Engineer: The target is a spore coat protein from Eubacteriales, possibly just one domain of it: MHNQNEIKKILDQGMVSRSIIESKVAMRKCQLYSQMAQDKEVKDFFQKQASSMKGVIDYFQDKLSM

The starting minibinder is: MSKQKKFLIEPLETYLEMQALFARIIKFLKKTDKKKAENIKELQKESRDIFKDVIKKVGFDDADEFIEIIDEAYDEVKEEIE

Predicted starting complex, target first:
Amino acid sequence: MHNQNEIKKILDQGMVSRSIIESKVAMRKCQLYSQMAQDKEVKDFFQKQASSMKGVIDYFQDKLSM
Amino acid sequence: MSKQKKFLIEPLETYLEMQALFARIIKFLKKTDKKKAENIKELQKESRDIFKDVIKKVGFDDADEFIEIIDEAYDEVKEEIE
């Protein structure tokens, strides 16, 4: 039987991995939308959203290497 | 129906998914990295504010409907964060 600390660690690792995967998907979608958009303001918005997702990915990838 | 309205449906769905993602990450980080949680809260609010502003500035058909959806999604997931 796993103790509560081991269960919490497993759930935290699952949350981190899910966050990386979901953020990568969102980032790639935003990069696509930025390429497809005709309006500069829309392009800039999705470029910023993609950059935000990259920051999330990098943060959580650093947590996994710890 | 204009091409601009069709173009926005999939990006809007992605925004909704991102709002839910932000909320889950913020809730997780409140316990382990409060400073990062606050930074991501700022990203979440910024995403809402800028997306609304872009919708208004470009003048998309049915802009008011899109803006309402953008705000409702933010408000709904913000309640989840507490």
């Amino acid at each position: 039987m796993h103790n509560q600390n081991e269960i919490k660690k497993i759930l935290d690792q699952g949350m981190v991995s899910r966050s990386i995967i979901e953020s990568k998907v969102a980032m790639r979608k935003c990069q696509l939308y930025s390429q497809m958009a005709q309006d500069k303001e829309v392009k800039d918005f999705f470029q910023k959203q993609a950059s935000s997702m990259k920051g999330v990915i990098d943060y959580f990838q650093d947590k996994l290497s710890m | 129906m204009s091409k601009q309205k069709k173009f926005l449906i999939e990006p809007l769905e992605t925004y909704l998914e991102m709002q839910a993602l932000f909320a889950r990450i913020i809730k997780f980080l409140k316990k382990t990295d409060k400073k990062k949680a606050e930074n991501i809260k700022e990203l979440q609010k910024e995403s809402r504010d800028i997306f609304k502003d872009v919708i208004k500035k470009v003048g998309f058909d049915d802009a008011d409907e899109f803006i309402e959806i953008i705000d409702e999604a933010y408000d709904e997931v913000k309640e989840e964060i507490e």

Analyst: Nothing here is measured in a lab; structures and outcomes alike are computed predictions.

Engineer: Does the binder bind the target better with F22→D?

Analyst: No, predicted binding is far worse. F22, on the binder's first helix, rests against the target's M53, and with aspartate there the complex has no reliable pose. A short, charged side chain is probably a poor substitute for an aromatic ring beside a greasy methionine.

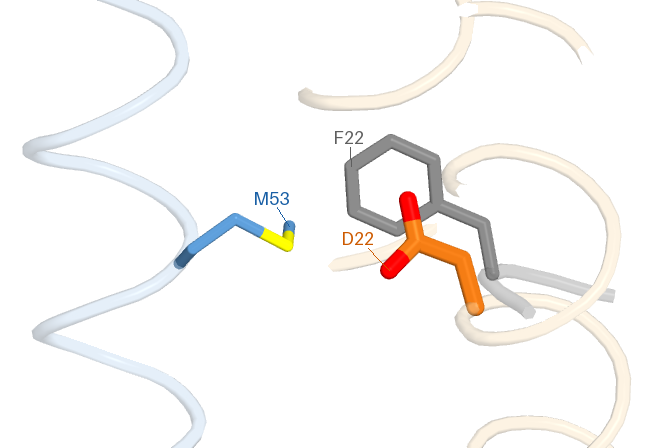
F22→D laid onto the parent's pose near the target's M53, with the old side chain gray, the new one orange and target residues blue. The close-ups each come from a single predicted structure, whose polar contacts are dashed; a bond that most other predictions lack is treated as absent in the text.

Engineer: Is the E10→Y variant a stronger or weaker binder than the parent, our best design so far?

Analyst: Much weaker, by prediction. E10, on the first helix, only grazes the target's Y33. Tyrosine packs against that ring, but elsewhere the binder gains a contact with the target's F45 and loses some with D39, E41 and F60. These shifts don't clearly explain so large a fall.

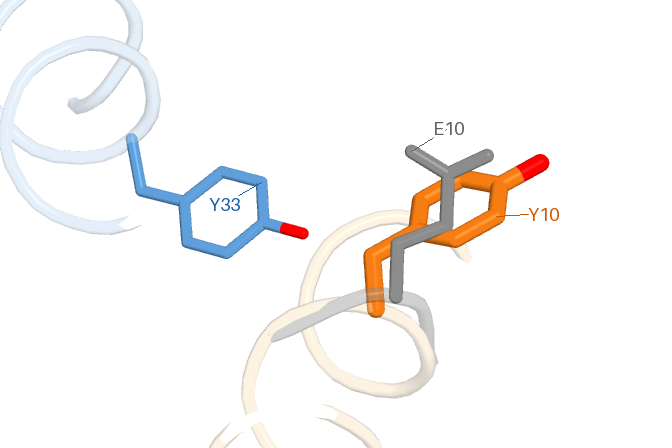
E10→Y beside the target's Y33.

Engineer: Give me a call on L21→P: keep, cut, or indifferent?

Analyst: Cut; predicted binding worsens sharply. L21 lies against the target's E22 and S23, and the proline variant has no dependable docking. Proline lacks the backbone NH that a helix needs, so it likely distorts the first helix in the middle of its binding face.

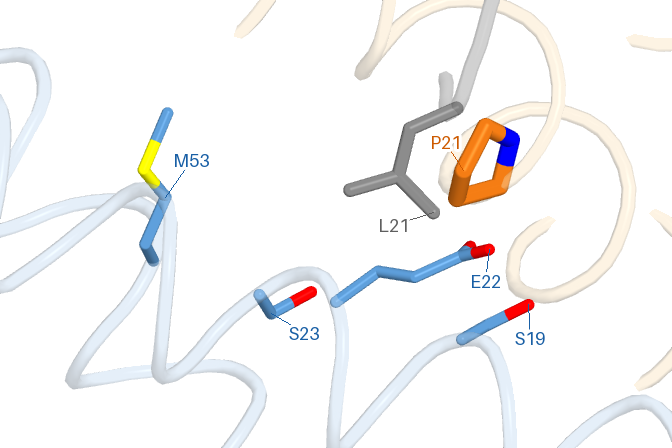
L21→P with the target's S19, E22, S23 and M53.

Engineer: Is F28→W likely to be harmful to binding?

Analyst: No, it is predicted to help, and this variant becomes the parent. F28, late in the first helix, packs against the target's D12, M15, V16 and F60. Tryptophan keeps that packing and adds a hydrogen bond to D12. Its ring NH plausibly suits a mostly nonpolar patch with an acid at the edge. The binder's R24 also gains a hydrogen bond to the target's S19, while contacts from binder L29 to target F60 and binder V58 to target D39 drop out.

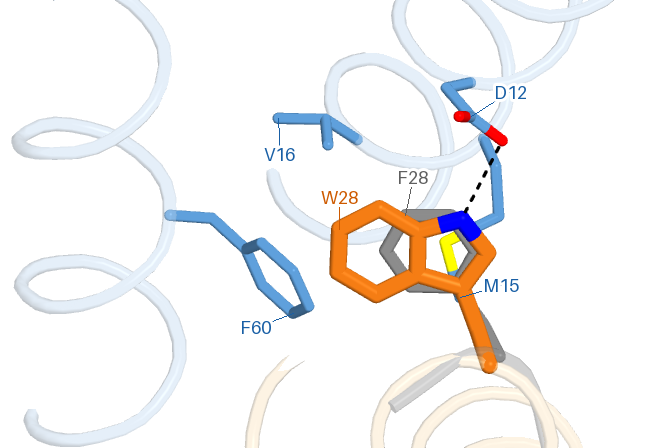
F28→W among the target's D12, M15, V16 and F60.

Engineer: I'm thinking about D33→K for the binder. Worth it?

Analyst: Probably not; binding is predicted to fall steeply. D33, in the loop between the binder's first two helices, hydrogen-bonds to the target's Y59, which lysine hardly reaches. Aspartate readily accepts a hydrogen bond from a tyrosine hydroxyl and a charged lysine cannot, which may account for the fall. The bond from binder R24 to target S19 also disappears.

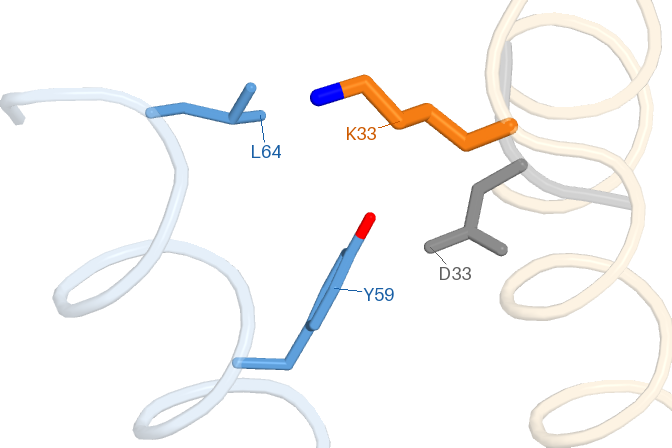
D33→K near the target's Y59 and L64.

Engineer: True or false: relative to the parent, L8→V would favor binding.

Analyst: False; it is expected to disfavor binding heavily. L8, early in the first helix, only brushes the target's V42, yet valine leaves the binder without a trustworthy pose. So little contact doesn't explain that. Valine is shorter and less suited to helices, so the binder's own fold may suffer.

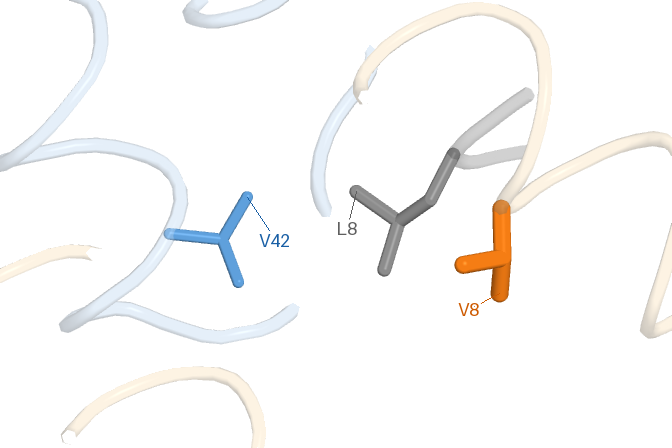
L8→V near the target's V42.

Engineer: Does the binder bind better with V54→I?

Analyst: No, the prediction is worse. V54, on the second helix, packs against the target's E41 and V42, whereas isoleucine touches V42 and F45. The binder's E46 and I50 also lose their packing against the target's K48. The extra carbon may nudge this helix out of its fit.

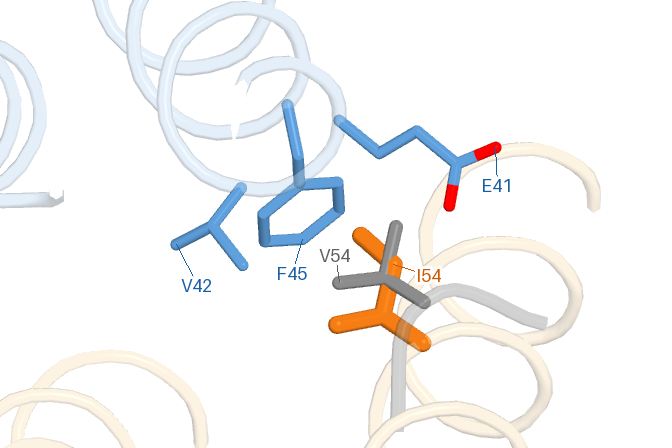
V54→I with the target's E41, V42 and F45.

Engineer: Is W28→V stronger or weaker than the parent?

Analyst: Far weaker in the prediction, with no convincing pose. Valine has neither the reach to span the target's D12, M15, V16 and F60 nor a side-chain donor for D12. Since phenylalanine docks without that hydrogen bond, losing the broad ring is probably the main cost.

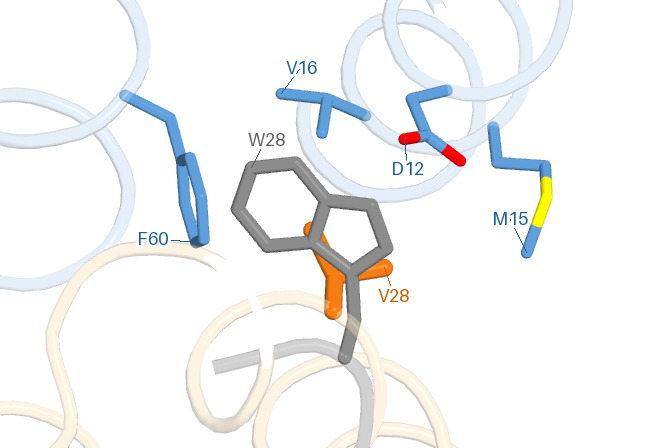
W28→V with the target's D12, M15, V16 and F60.

Engineer: What's your call on R24→W: keep, cut, or indifferent?

Analyst: Cut; computed binding drops a long way. R24, on the first helix, forms a salt bridge with the target's E22 and a hydrogen bond with S19, while lying against the like-charged R18. Tryptophan swaps those polar links for packing on M15 and R18. Binder M18 also loses target M53, and binder L21 loses target S23, so the rigid bulk may be unseating neighbors along the helix.

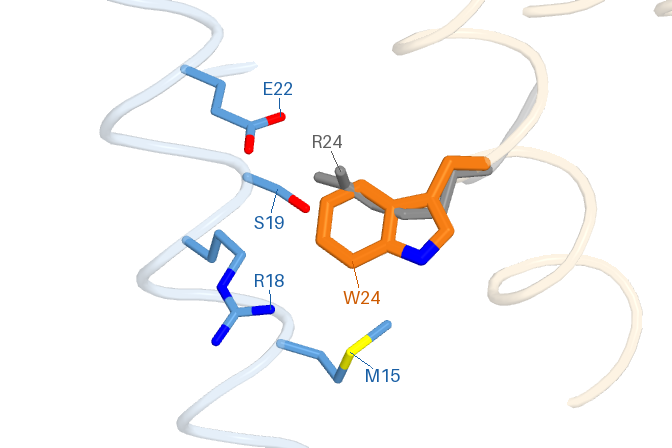
R24→W with the target's M15, R18, S19 and E22.

Engineer: Is E10→V likely to harm binding?

Analyst: Yes, the predicted harm is large. Like tyrosine, valine turns a glancing contact with the target's Y33 into real packing, to no benefit. Two very different side chains losing suggests that glutamate itself contributes, perhaps through its charge or by stabilizing the helix, though the contacts don't show how.

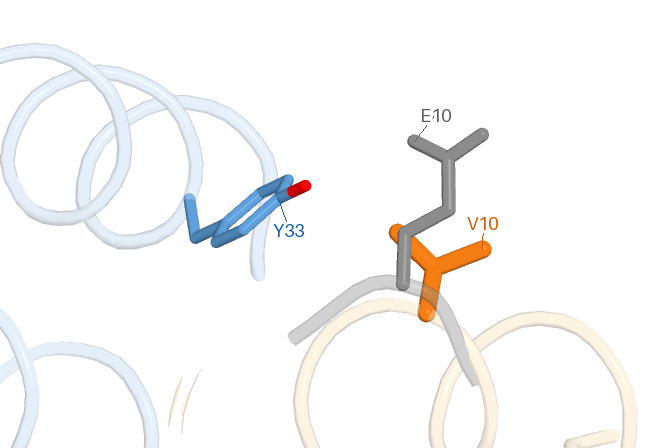
E10→V beside the target's Y33.

Engineer: I'm considering L29→F. Worth it?

Analyst: Probably not; a large loss of binding is predicted. L29, near the end of the first helix, packs against the target's Y59. Phenylalanine reaches F60 too, and the binder makes new contacts with the target's V56 and K63. However, the hydrogen bond from binder D33 to Y59 disappears, as it does with D33→K. The ring may rearrange this corner at the expense of that bond.

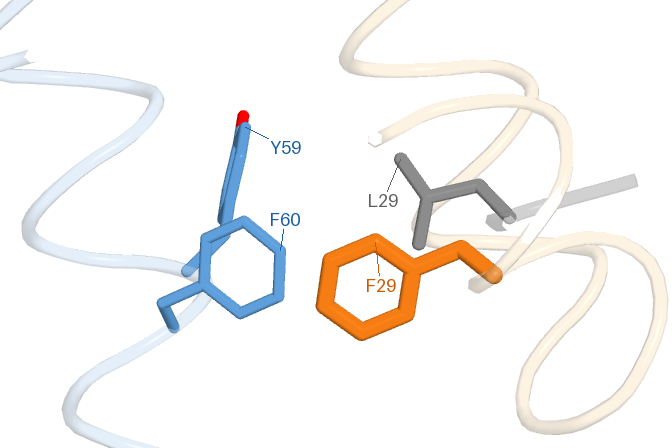
L29→F against the target's Y59 and F60.

Engineer: True or false: relative to the parent, K57→R would favor binding.

Analyst: True, and the predicted gain is large, so this is the new parent. K57, on the second helix, packs against the target's E41 and forms a salt bridge with it. Arginine bridges to both D39 and E41 and also packs on V42. Its broad, charged tip likely suits two neighboring acids better than lysine's single amine. The binder's D53 and V54 also settle onto the target's F45, while binder F51 leaves it and binder R24 loses its bond to target S19.

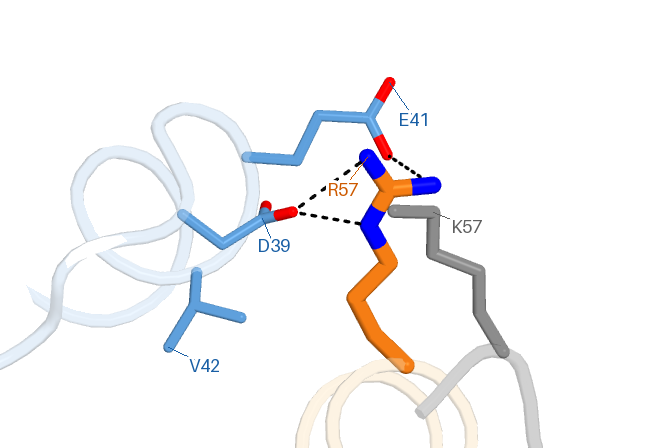
K57→R with the target's D39, E41 and V42.

Engineer: Does the binder bind better with T14→Y?

Analyst: No, modelled binding is much worse, and the pose becomes unreliable. T14, on the first helix, fits against the target's K29 and Y33 and hydrogen-bonds to Y33. Tyrosine also has a hydroxyl, but carries it much farther out, on a ring that probably cannot fit here.

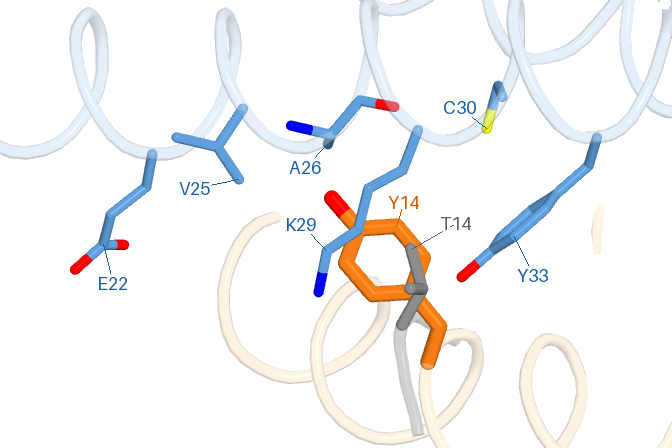
T14→Y with the target's E22, V25, A26, K29, C30 and Y33.

Engineer: Is R24→Q stronger or weaker than the parent?

Analyst: Neither; it is predicted to be about on par, so the parent keeps arginine. Glutamine gives up the salt bridge to the target's E22 and only skims M15, but it also removes the positive charge beside the target's R18. Those effects may cancel. That suggests tryptophan's trouble here is bulk more than the missing salt bridge.

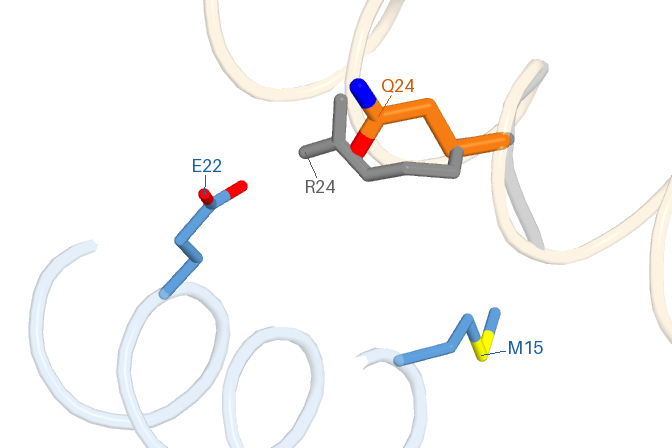
R24→Q near the target's M15 and E22.

Engineer: Give me a call on S47→T: keep, cut, or indifferent?

Analyst: Keep; predicted binding improves, making this the parent. S47, on the second helix, hydrogen-bonds to the target's Q49. Threonine holds that bond and also packs against Q49, while the binder's L43 gains contact with the target's S52. The added methyl probably fills a little space without displacing the hydroxyl.

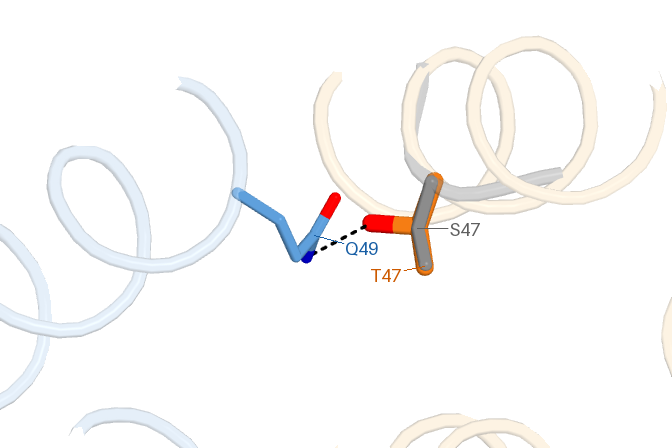
S47→T beside the target's Q49.

Engineer: Is F51→R likely to be harmful to binding?

Analyst: Yes, it is predicted to be very harmful. F51, on the second helix, packs against the target's F46 and Q49, and with arginine no credible pose emerges. The replacement likely removes aromatic packing and pushes a charge into a sheltered spot with no acid to pair with.

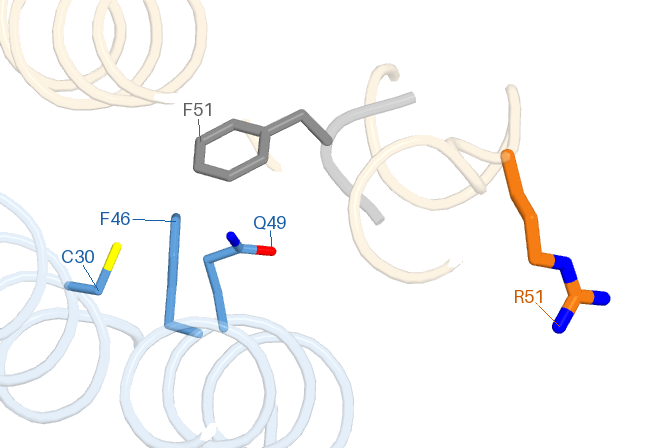
F51→R laid onto the parent's pose, with the target's C30, F46 and Q49.

Engineer: Which design comes out best overall?

Analyst: The one carrying F28→W + S47→T + K57→R, with a confidently modelled interface and far better predicted binding than the start. Its sequence is: MSKQKKFLIEPLETYLEMQALFARIIKWLKKTDKKKAENIKELQKETRDIFKDVIKRVGFDDADEFIEIIDEAYDEVKEEIE

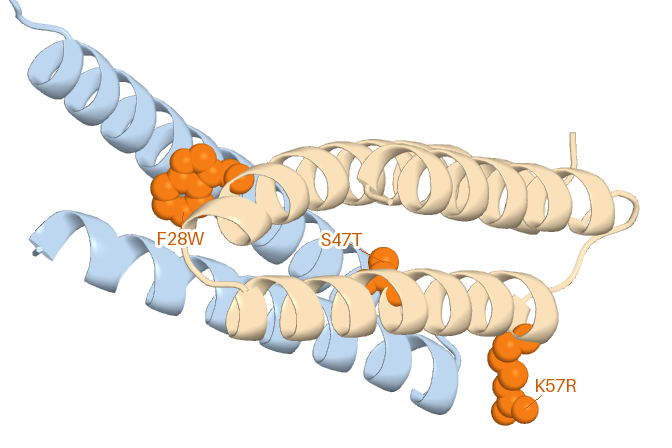
The final complex, with the target pale blue, the binder pale orange and the side chains that differ from the start as orange spheres.

Engineer: What does this target want from a binder?

Analyst: The predictions favor two helices with a nonpolar center and well-matched polar groups around it. On the binder's first helix, that means a small hydroxyl side chain at 14 for the target's Y33, leucine at 21, phenylalanine at 22 against M53, and a large aromatic at 28, preferably tryptophan to bond with D12. Leucine at 29 and aspartate at 33 hold the target's Y59.

On the second helix, they favor threonine at 47 for the target's Q49, phenylalanine at 51 against F46, a compact valine at 54, and arginine at 57 for the acidic pair D39 and E41. Binder position 24 accepts arginine or glutamine, and L8 and E10 are best retained despite their modest contact.

They disfavor charges in place of the phenylalanines at 22 and 51, proline within the first helix, a small residue at 28, lysine at 33, and extra bulk at 14, 24, 29 or 54. Added packing alone is no guide: each predicted gain comes from a similar side chain that keeps the old contacts at its position and adds to them.